# Substitutions in a nanobody against acetolactate synthase 2 small subunit

The target is the acetolactate synthase 2 small subunit from Echinimonadaceae.

Target sequence: MTTSAQSTASQAGQQHTISIEAQDRPATVERLLRVIRHRGYRLCRMAVESSQEDERIALSVTVASDKSVVLLQNQLSKLVDVSSVEITSAETNPLRISA

Starting nanobody, numbered sequentially along the chain: QVQLQESGGGLVQAGGSLRLSCAASGSIAIIDYVDWDRQAPGKQRELVATIFNNGATDYADSVKGRFTISRDNAKNTVYLQMNSLKPEDTAVYYCNALIETSRGDVNDYWGQGTQVTVSS

In silico complex, binder last:
């Protein structure tokens, strides 16, 4: 018997999607991801859109944790080059897995 | 290349004070933030204080008004002044930092931890 796939849904916990606006510098995404990981949030999904005209970057990240997403929002808002951080949804996405 | 060196831990009586230091060395361009975390025996690690590049600070509720995080940019050193210490503050204290090196690499760095013991 192989391991069941139920771990993905059970590990999702409470998921939150956060929208982040920041300056598009080489290290911006790295800073964001390291804070997310270091503060104990599990990254589930990330989308990144850059704007060539105004050197800005928009991220949509979905994280899972037992911790308050508001605490993460406050921490991310204080990072270098971050303009805004908004919590955009709170839902559980039980199975969005591609092989 | 980048290293963090902690100092200042020790044994102190309740009501006393200690100052922890975290000195960063190496080819540093930006220190994005510096945290002090602590972990008491049998407890989860707790974020105690953060100082960000722009000077903003955050504190855990359990230490607000008693602990002050500060930085000396000329020395690349962050301090945690701990006043009115309580036995509940007994823990291993870790500094960690998100640092961009002069070559543009961004990494987290950790000190070894320093023991603070507050006797009643």
């Amino acid at each position: 018997m192989t391991t069941s796939a139920q771990s993905t849904a059970s590990q999702a916990g409470q998921q939150h999607t956060i929208s982040i606006e920041a300056q598009d510098r080489p290290a911006t995404v790295e800073r964001l991801l390291r804070v997310i990981r270091h503060r104990g949030y599990r990254l589930c999904r990330m989308a990144v859109e850059s704007s060539q005209e105004d050197e800005r970057i928009a991220l949509s990240v979905t994280v899972a944790s037992d911790k308050s997403v508001v605490l993460l929002q406050n921490q991310l808002s204080k990072l270098v080059d971050v303009s805004s951080v908004e919590i955009t949804s709170a839902e559980t996405n039980p199975l969005r897995i591609s092989a | 290349q980048v290293q963090l060196q902690e100092s200042g831990g020790g044994l102190v009586q309740a009501g006393g004070s200690l100052r922890l230091s975290c000195a960063a060395s190496g080819s540093i361009a930006i220190i994005d933030y510096v945290d002090w975390d602590r972990q008491a025996p049998g407890k989860q690690r707790e974020l105690v204080a953060t100082i960000f590049n722009n000077g903003a600070t955050d504190y855990a509720d359990s230490v607000k008004g008693r602990f002050t995080i500060s930085r000396d940019n000329a020395k690349n050193t962050v301090y945690l002044q701990m006043n009115s210490l309580k036995p509940e503050d007994t823990a291993v204290y870790y500094c960690n930092a998100l640092i961009e090196t002069s070559r543009g690499d961004v990494n987290d760095y950790w000190g070894q931890g320093t023991q603070v013991t507050v006797s009643s």

All structures and binding effects here are computed, and none of these nanobodies has been made or assayed.

## N53D

Binder N53, in CDR2, rests against target V80. With aspartate in its place, the nanobody is predicted to bind more weakly, and the starting sequence remains the incumbent. No reliable pose emerges, but a charge beside a nonpolar valine is plausibly costly to desolvate.

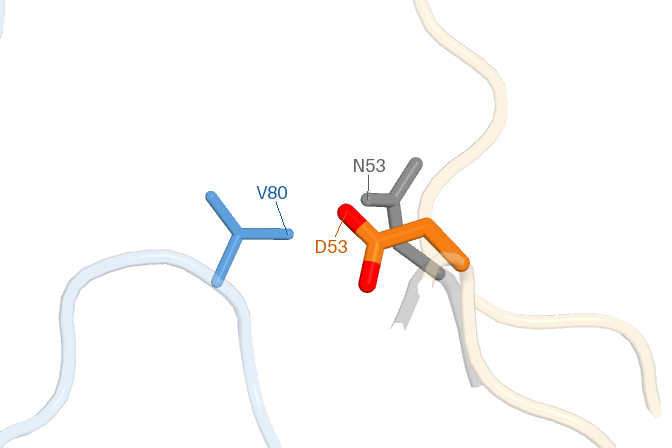
N53D is overlaid on the earlier pose, with the old side chain gray, the new one orange and target V80 blue. Here and below, any dashes link polar atoms that lie close in one sampled model; the text follows the consensus of the predictions, so the two can differ.

## T50K/N96D

Binder T50 in CDR2 grazes target R39 and Q75, while N96 in CDR3 only just reaches target H38. Predicted affinity falls, and the pair is dropped. The binding geometry is uncertain. The lysine may be repelled by R39, although its effect cannot be separated from that of the aspartate.

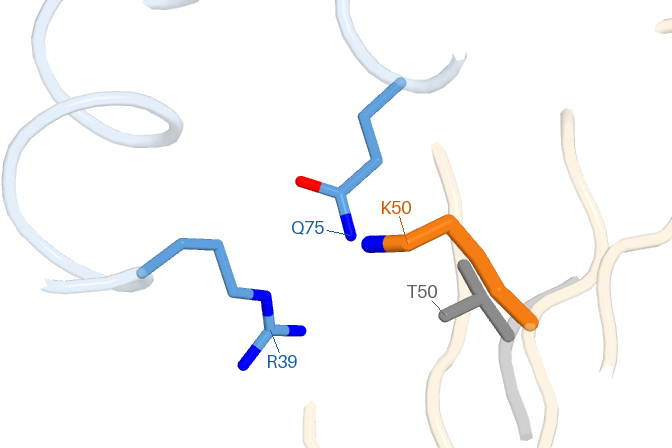
T50K is shown with target R39 and Q75.

## N96Y

This design changes only binder N96, at the fringe of target H38. It is predicted to bind much more tightly and becomes the incumbent. Y96 packs against H38, as binder Y33 now does too, while binder L47 and L98 lose contact with target R39 and R31, respectively. The aromatic ring probably covers histidine surface that the short asparagine leaves exposed.

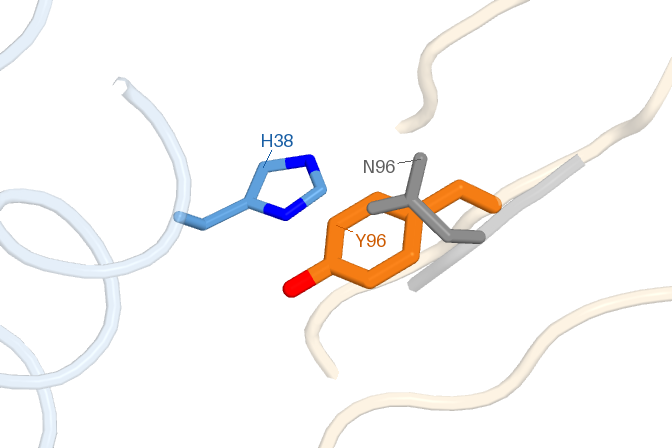
N96Y is shown with target H38.

## Y33H/F52E

Binder Y33 in CDR1 lies against target V35, H38, R39 and L79, and F52 in CDR2 covers the target's helical Q75, K78 and the adjoining loop residue L79. The pair is predicted to be strongly deleterious and is discarded. The complex cannot be modelled reliably. Both replacements are more polar and may cover the nonpolar surface around L79 poorly.

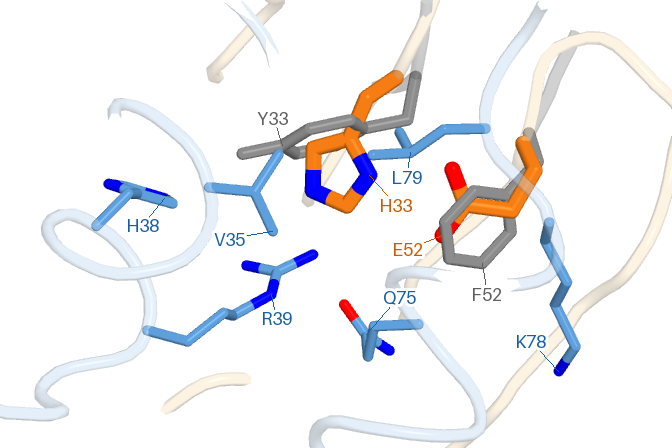
Y33H/F52E is overlaid on the earlier pose with target V35, H38, R39, Q75, K78 and L79.

## F52L/D58E

Binder F52 shares its site with D58 of CDR2, which hydrogen-bonds to target Q75 and forms a salt bridge with K78. Predicted affinity falls sharply, so the incumbent stands. Neither new residue keeps a stable target contact, and binder Y33 loses target R39. Preserving hydrophobicity and charge appears insufficient here when shape and reach change.

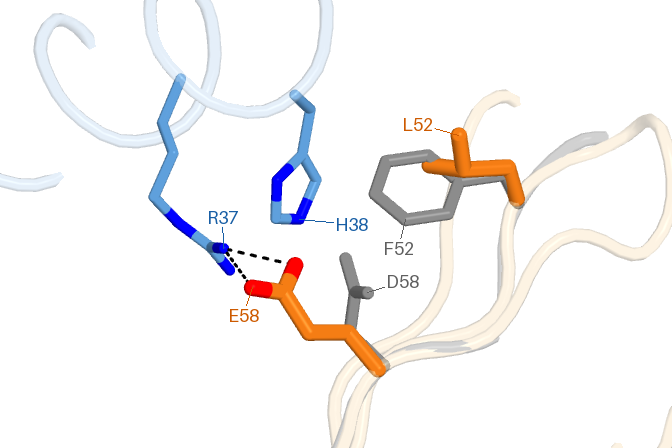
F52L/D58E is shown with target R37 and H38, with the old binder overlaid on the new pose.

## Y96M/E100R

In the binder's CDR3, Y96 contacts target H38 and E100 forms salt bridges with target R25 and R31. This design is predicted to bind far more weakly and is not kept. M96 packs against target R34 instead, and R100 brings a positive charge close to R31. Among other rearrangements, target R39 trades its salt bridge with binder D35 for one with D58. Repulsion and lost aromatic packing could both contribute.

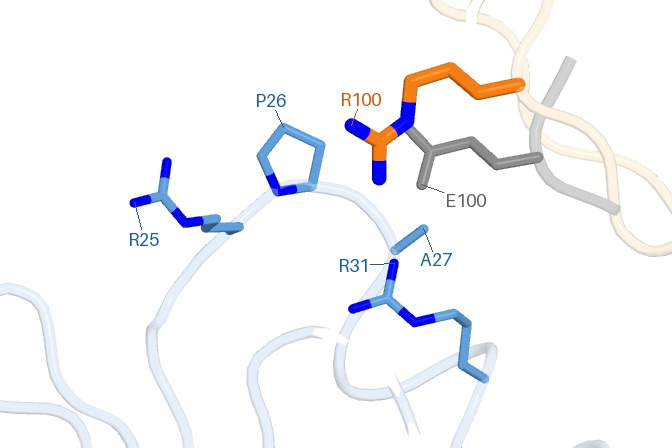
E100R is shown with target R25, P26, A27 and R31.

## I30F

Binder I30, in CDR1, touches V80 in a target loop. Phenylalanine is predicted to be deleterious, and isoleucine stays. F30 still contacts V80, but binder N53 no longer does, suggesting that the larger ring displaces a useful neighbour.

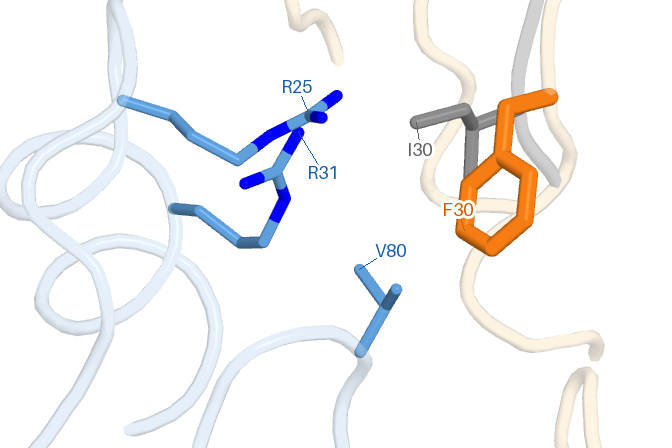
I30F is shown with target R25, R31 and V80.

## D35S/A56V

Binder D35 in CDR1 hydrogen-bonds to target H38 and pairs with the charge of R39, while A56 in CDR2 sits against target K78. A large fall in predicted affinity leaves the incumbent in place. S35 keeps the hydrogen bond and V56 the packing, but the salt bridge to R39 disappears, as does that between binder E100 and target R25. New hydrogen bonds from binder Y33 and D37 to H38 apparently cannot offset the lost charge pairing, though valine may also carry a cost.

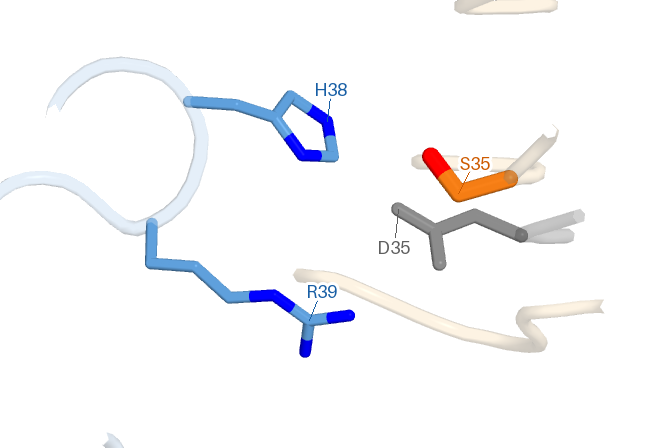
D35S is shown with target H38 and R39.

## L98W

Binder L98, in CDR3, lies against R34 on a target helix. The tryptophan design is predicted to bind much more weakly and is set aside. W98 reaches target A27, E30 and R31, and the nanobody shifts. Binder Y96 gains target R34, but binder Y33 loses target H38 and R39, and binder E100 loses its salt bridge to R31. The bulky indole seems to fit only by disturbing the wider interface.

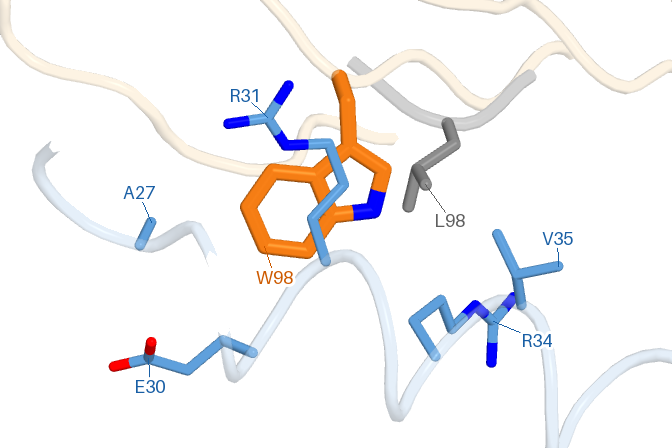
L98W is shown with target A27, E30, R31, R34 and V35.

## L98W/D108Y

The same substitution at binder L98 is combined with one at D108, a CDR3 residue that forms salt bridges with target R34 and R37. Predicted affinity drops steeply, and neither is retained. No dependable pose is available. Tyrosine cannot supply the lost negative charge, which may compound any crowding by tryptophan.

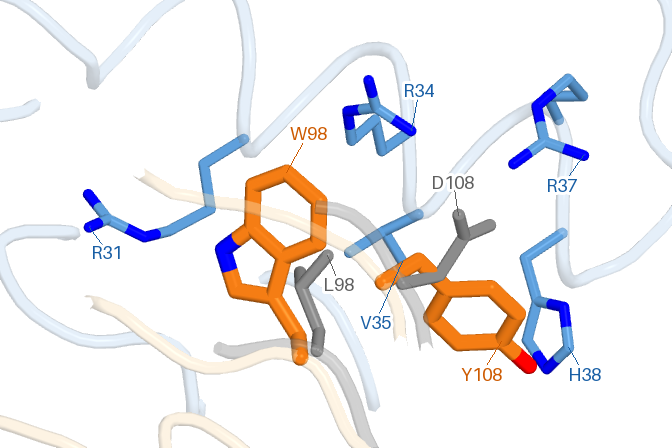
L98W/D108Y is overlaid on the earlier pose with target R31, R34, V35, R37 and H38.

## D35H/F52D

Binder D35 engages target H38 and R39, and binder F52 covers target Q75, K78 and L79. Replacing both is predicted to be highly deleterious, so the incumbent is unchanged. The new contacts are unresolved. Removing the acid beside R39 and the ring over L79 are both plausible causes.

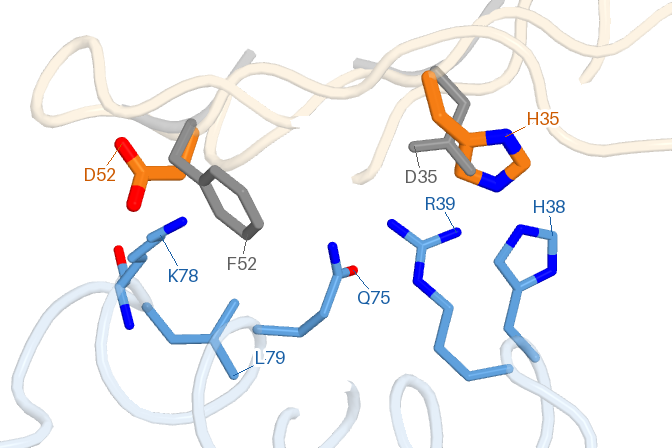
D35H/F52D is overlaid on the earlier pose with target H38, R39, Q75, K78 and L79.

## Y33G/Y96F

Both binder tyrosines touch target H38, and Y33 also meets target V35, R39 and L79. The resulting nanobody is predicted to bind far more weakly and is rejected. Its placement on the target is uncertain. Glycine removes a whole side chain and adds flexibility, which seems more disruptive than losing the hydroxyl at 96, but neither substitution is tested alone.

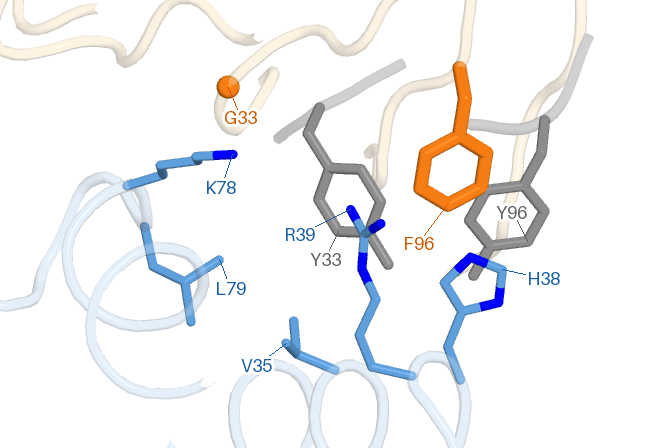
Y33G/Y96F is shown with target V35, H38, R39, K78 and L79.

## Y33P/F52Y

Binder Y33 spans target V35, H38, R39 and L79, while binder F52 meets target Q75, K78 and L79. Predicted affinity rises, and both substitutions join N96Y in the incumbent. P33 retains only V35 and L79, and Y52 keeps all the partners of phenylalanine.

Nearby, binder D32 exchanges its packing and salt bridge with target R31 for a backbone hydrogen bond, settles against L79 and hydrogen-bonds to the backbone of target V80. Binder N53 loses contact with V80. Proline may hold CDR1 in a favorable shape while tyrosine preserves aromatic packing, but the gain can be assigned only to the pair.

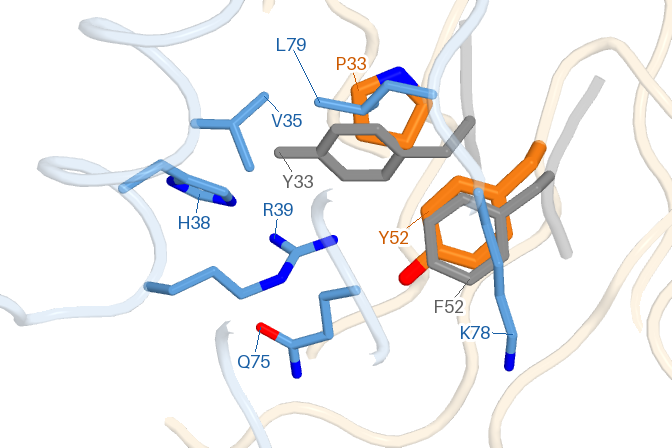
Y33P/F52Y is shown with target V35, H38, R39, Q75, K78 and L79.

## Y52I

Binder Y52 lies across target Q75, K78 and L79. Isoleucine is predicted to be strongly deleterious, and tyrosine is kept. Although no trustworthy pose results, this single substitution suggests that the site needs a broad, flat ring, consistent with the earlier leucine, glutamate and aspartate designs.

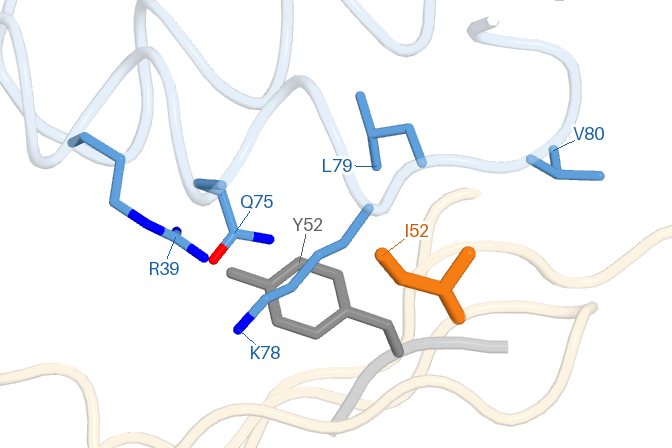
Y52I is shown with target R39, Q75, K78, L79 and V80.

## Y96W/V106L

Binder Y96 contacts target H38. V106, also in CDR3, touches target A27 and E30 and makes a backbone hydrogen bond to R34. This design is predicted to bind more tightly and replaces the incumbent. W96 stays on H38, and L106 extends its packing to target R31, although the hydrogen bond to R34 and that from binder D35 to H38 are lost. The larger side chains probably bury more surface, but their separate contributions are unknown.

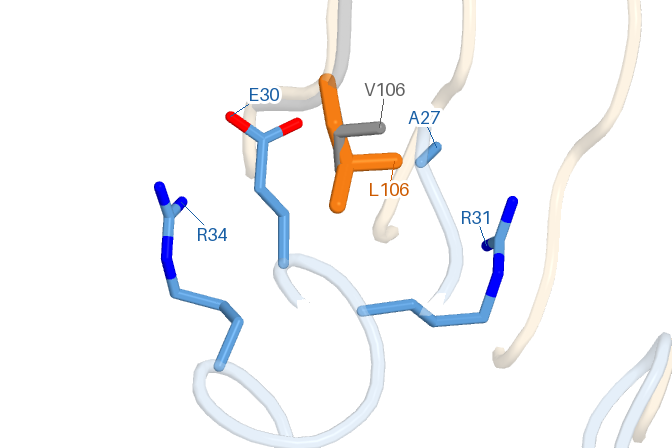
V106L is shown with target A27, E30, R31 and R34.

## T50R/T57N

In the incumbent's CDR2, T50 hydrogen-bonds to target R39, and T57 makes a backbone hydrogen bond to target K78. Predicted affinity falls substantially, and the pair is not adopted. R50 places its positive charge near R39, N57 only brushes K78, and binder L106 loses target A27. Repulsion is a likely contributor and would also fit the earlier lysine design, though neither isolates position 50.

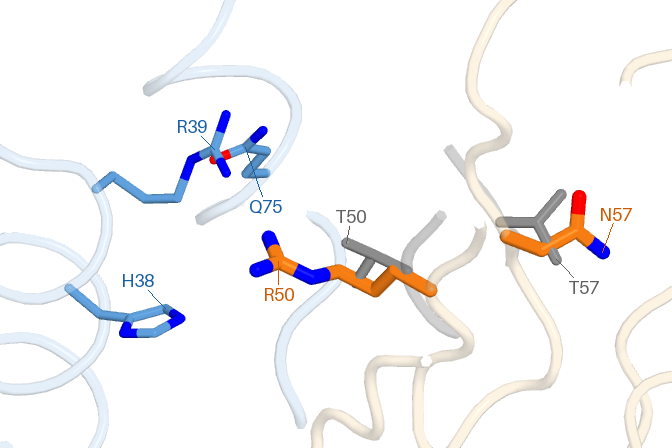
T50R/T57N is shown with target H38, R39 and Q75.

## Y33P/F52Y/N96W/V106L

The best design overall carries these four substitutions and is predicted to bind much more tightly than the starting nanobody, with a confidently modelled interface.

Final sequence: QVQLQESGGGLVQAGGSLRLSCAASGSIAIIDPVDWDRQAPGKQRELVATIYNNGATDYADSVKGRFTISRDNAKNTVYLQMNSLKPEDTAVYYCWALIETSRGDLNDYWGQGTQVTVSS

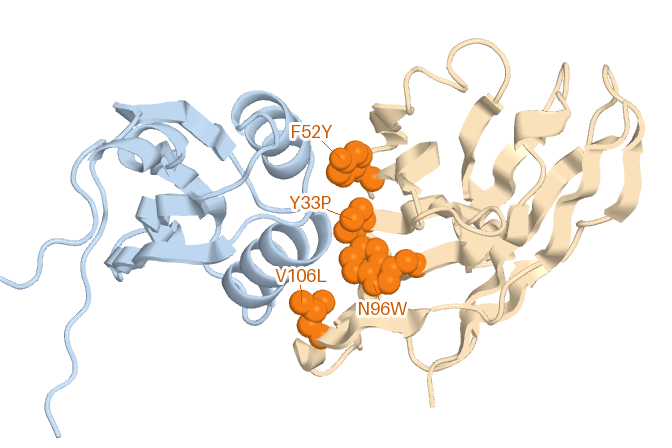
The final complex is shown with the target pale blue, the binder pale orange and the side chains of Y33P/F52Y/N96W/V106L as orange spheres.

The predictions favor a binder with aromatic side chains at two sites: tyrosine or tryptophan at 96 against target H38, and tyrosine or phenylalanine at 52 across target Q75, K78 and L79. Single substitutions support the importance of both positions. Smaller nonpolar residues complete the packing, with binder P33 on target V35 and L79, and binder L98 and L106 along the target helix from A27 to R34. The support for P33 and L106 comes only from paired substitutions.

The target surface is rich in positive charge, and the favored design meets it with acids: binder D35 at target R39, D58 at K78, E100 at R25 and R31, and D108 at R34. Every design altering one of these has lower predicted affinity, though always alongside a second substitution. Extra acids are not generally helpful, as N53D beside target V80 illustrates. The predictions also argue against positive charge at binder positions 50 and 100, nonaromatic residues at 52, and bulky rings at 30 and 98.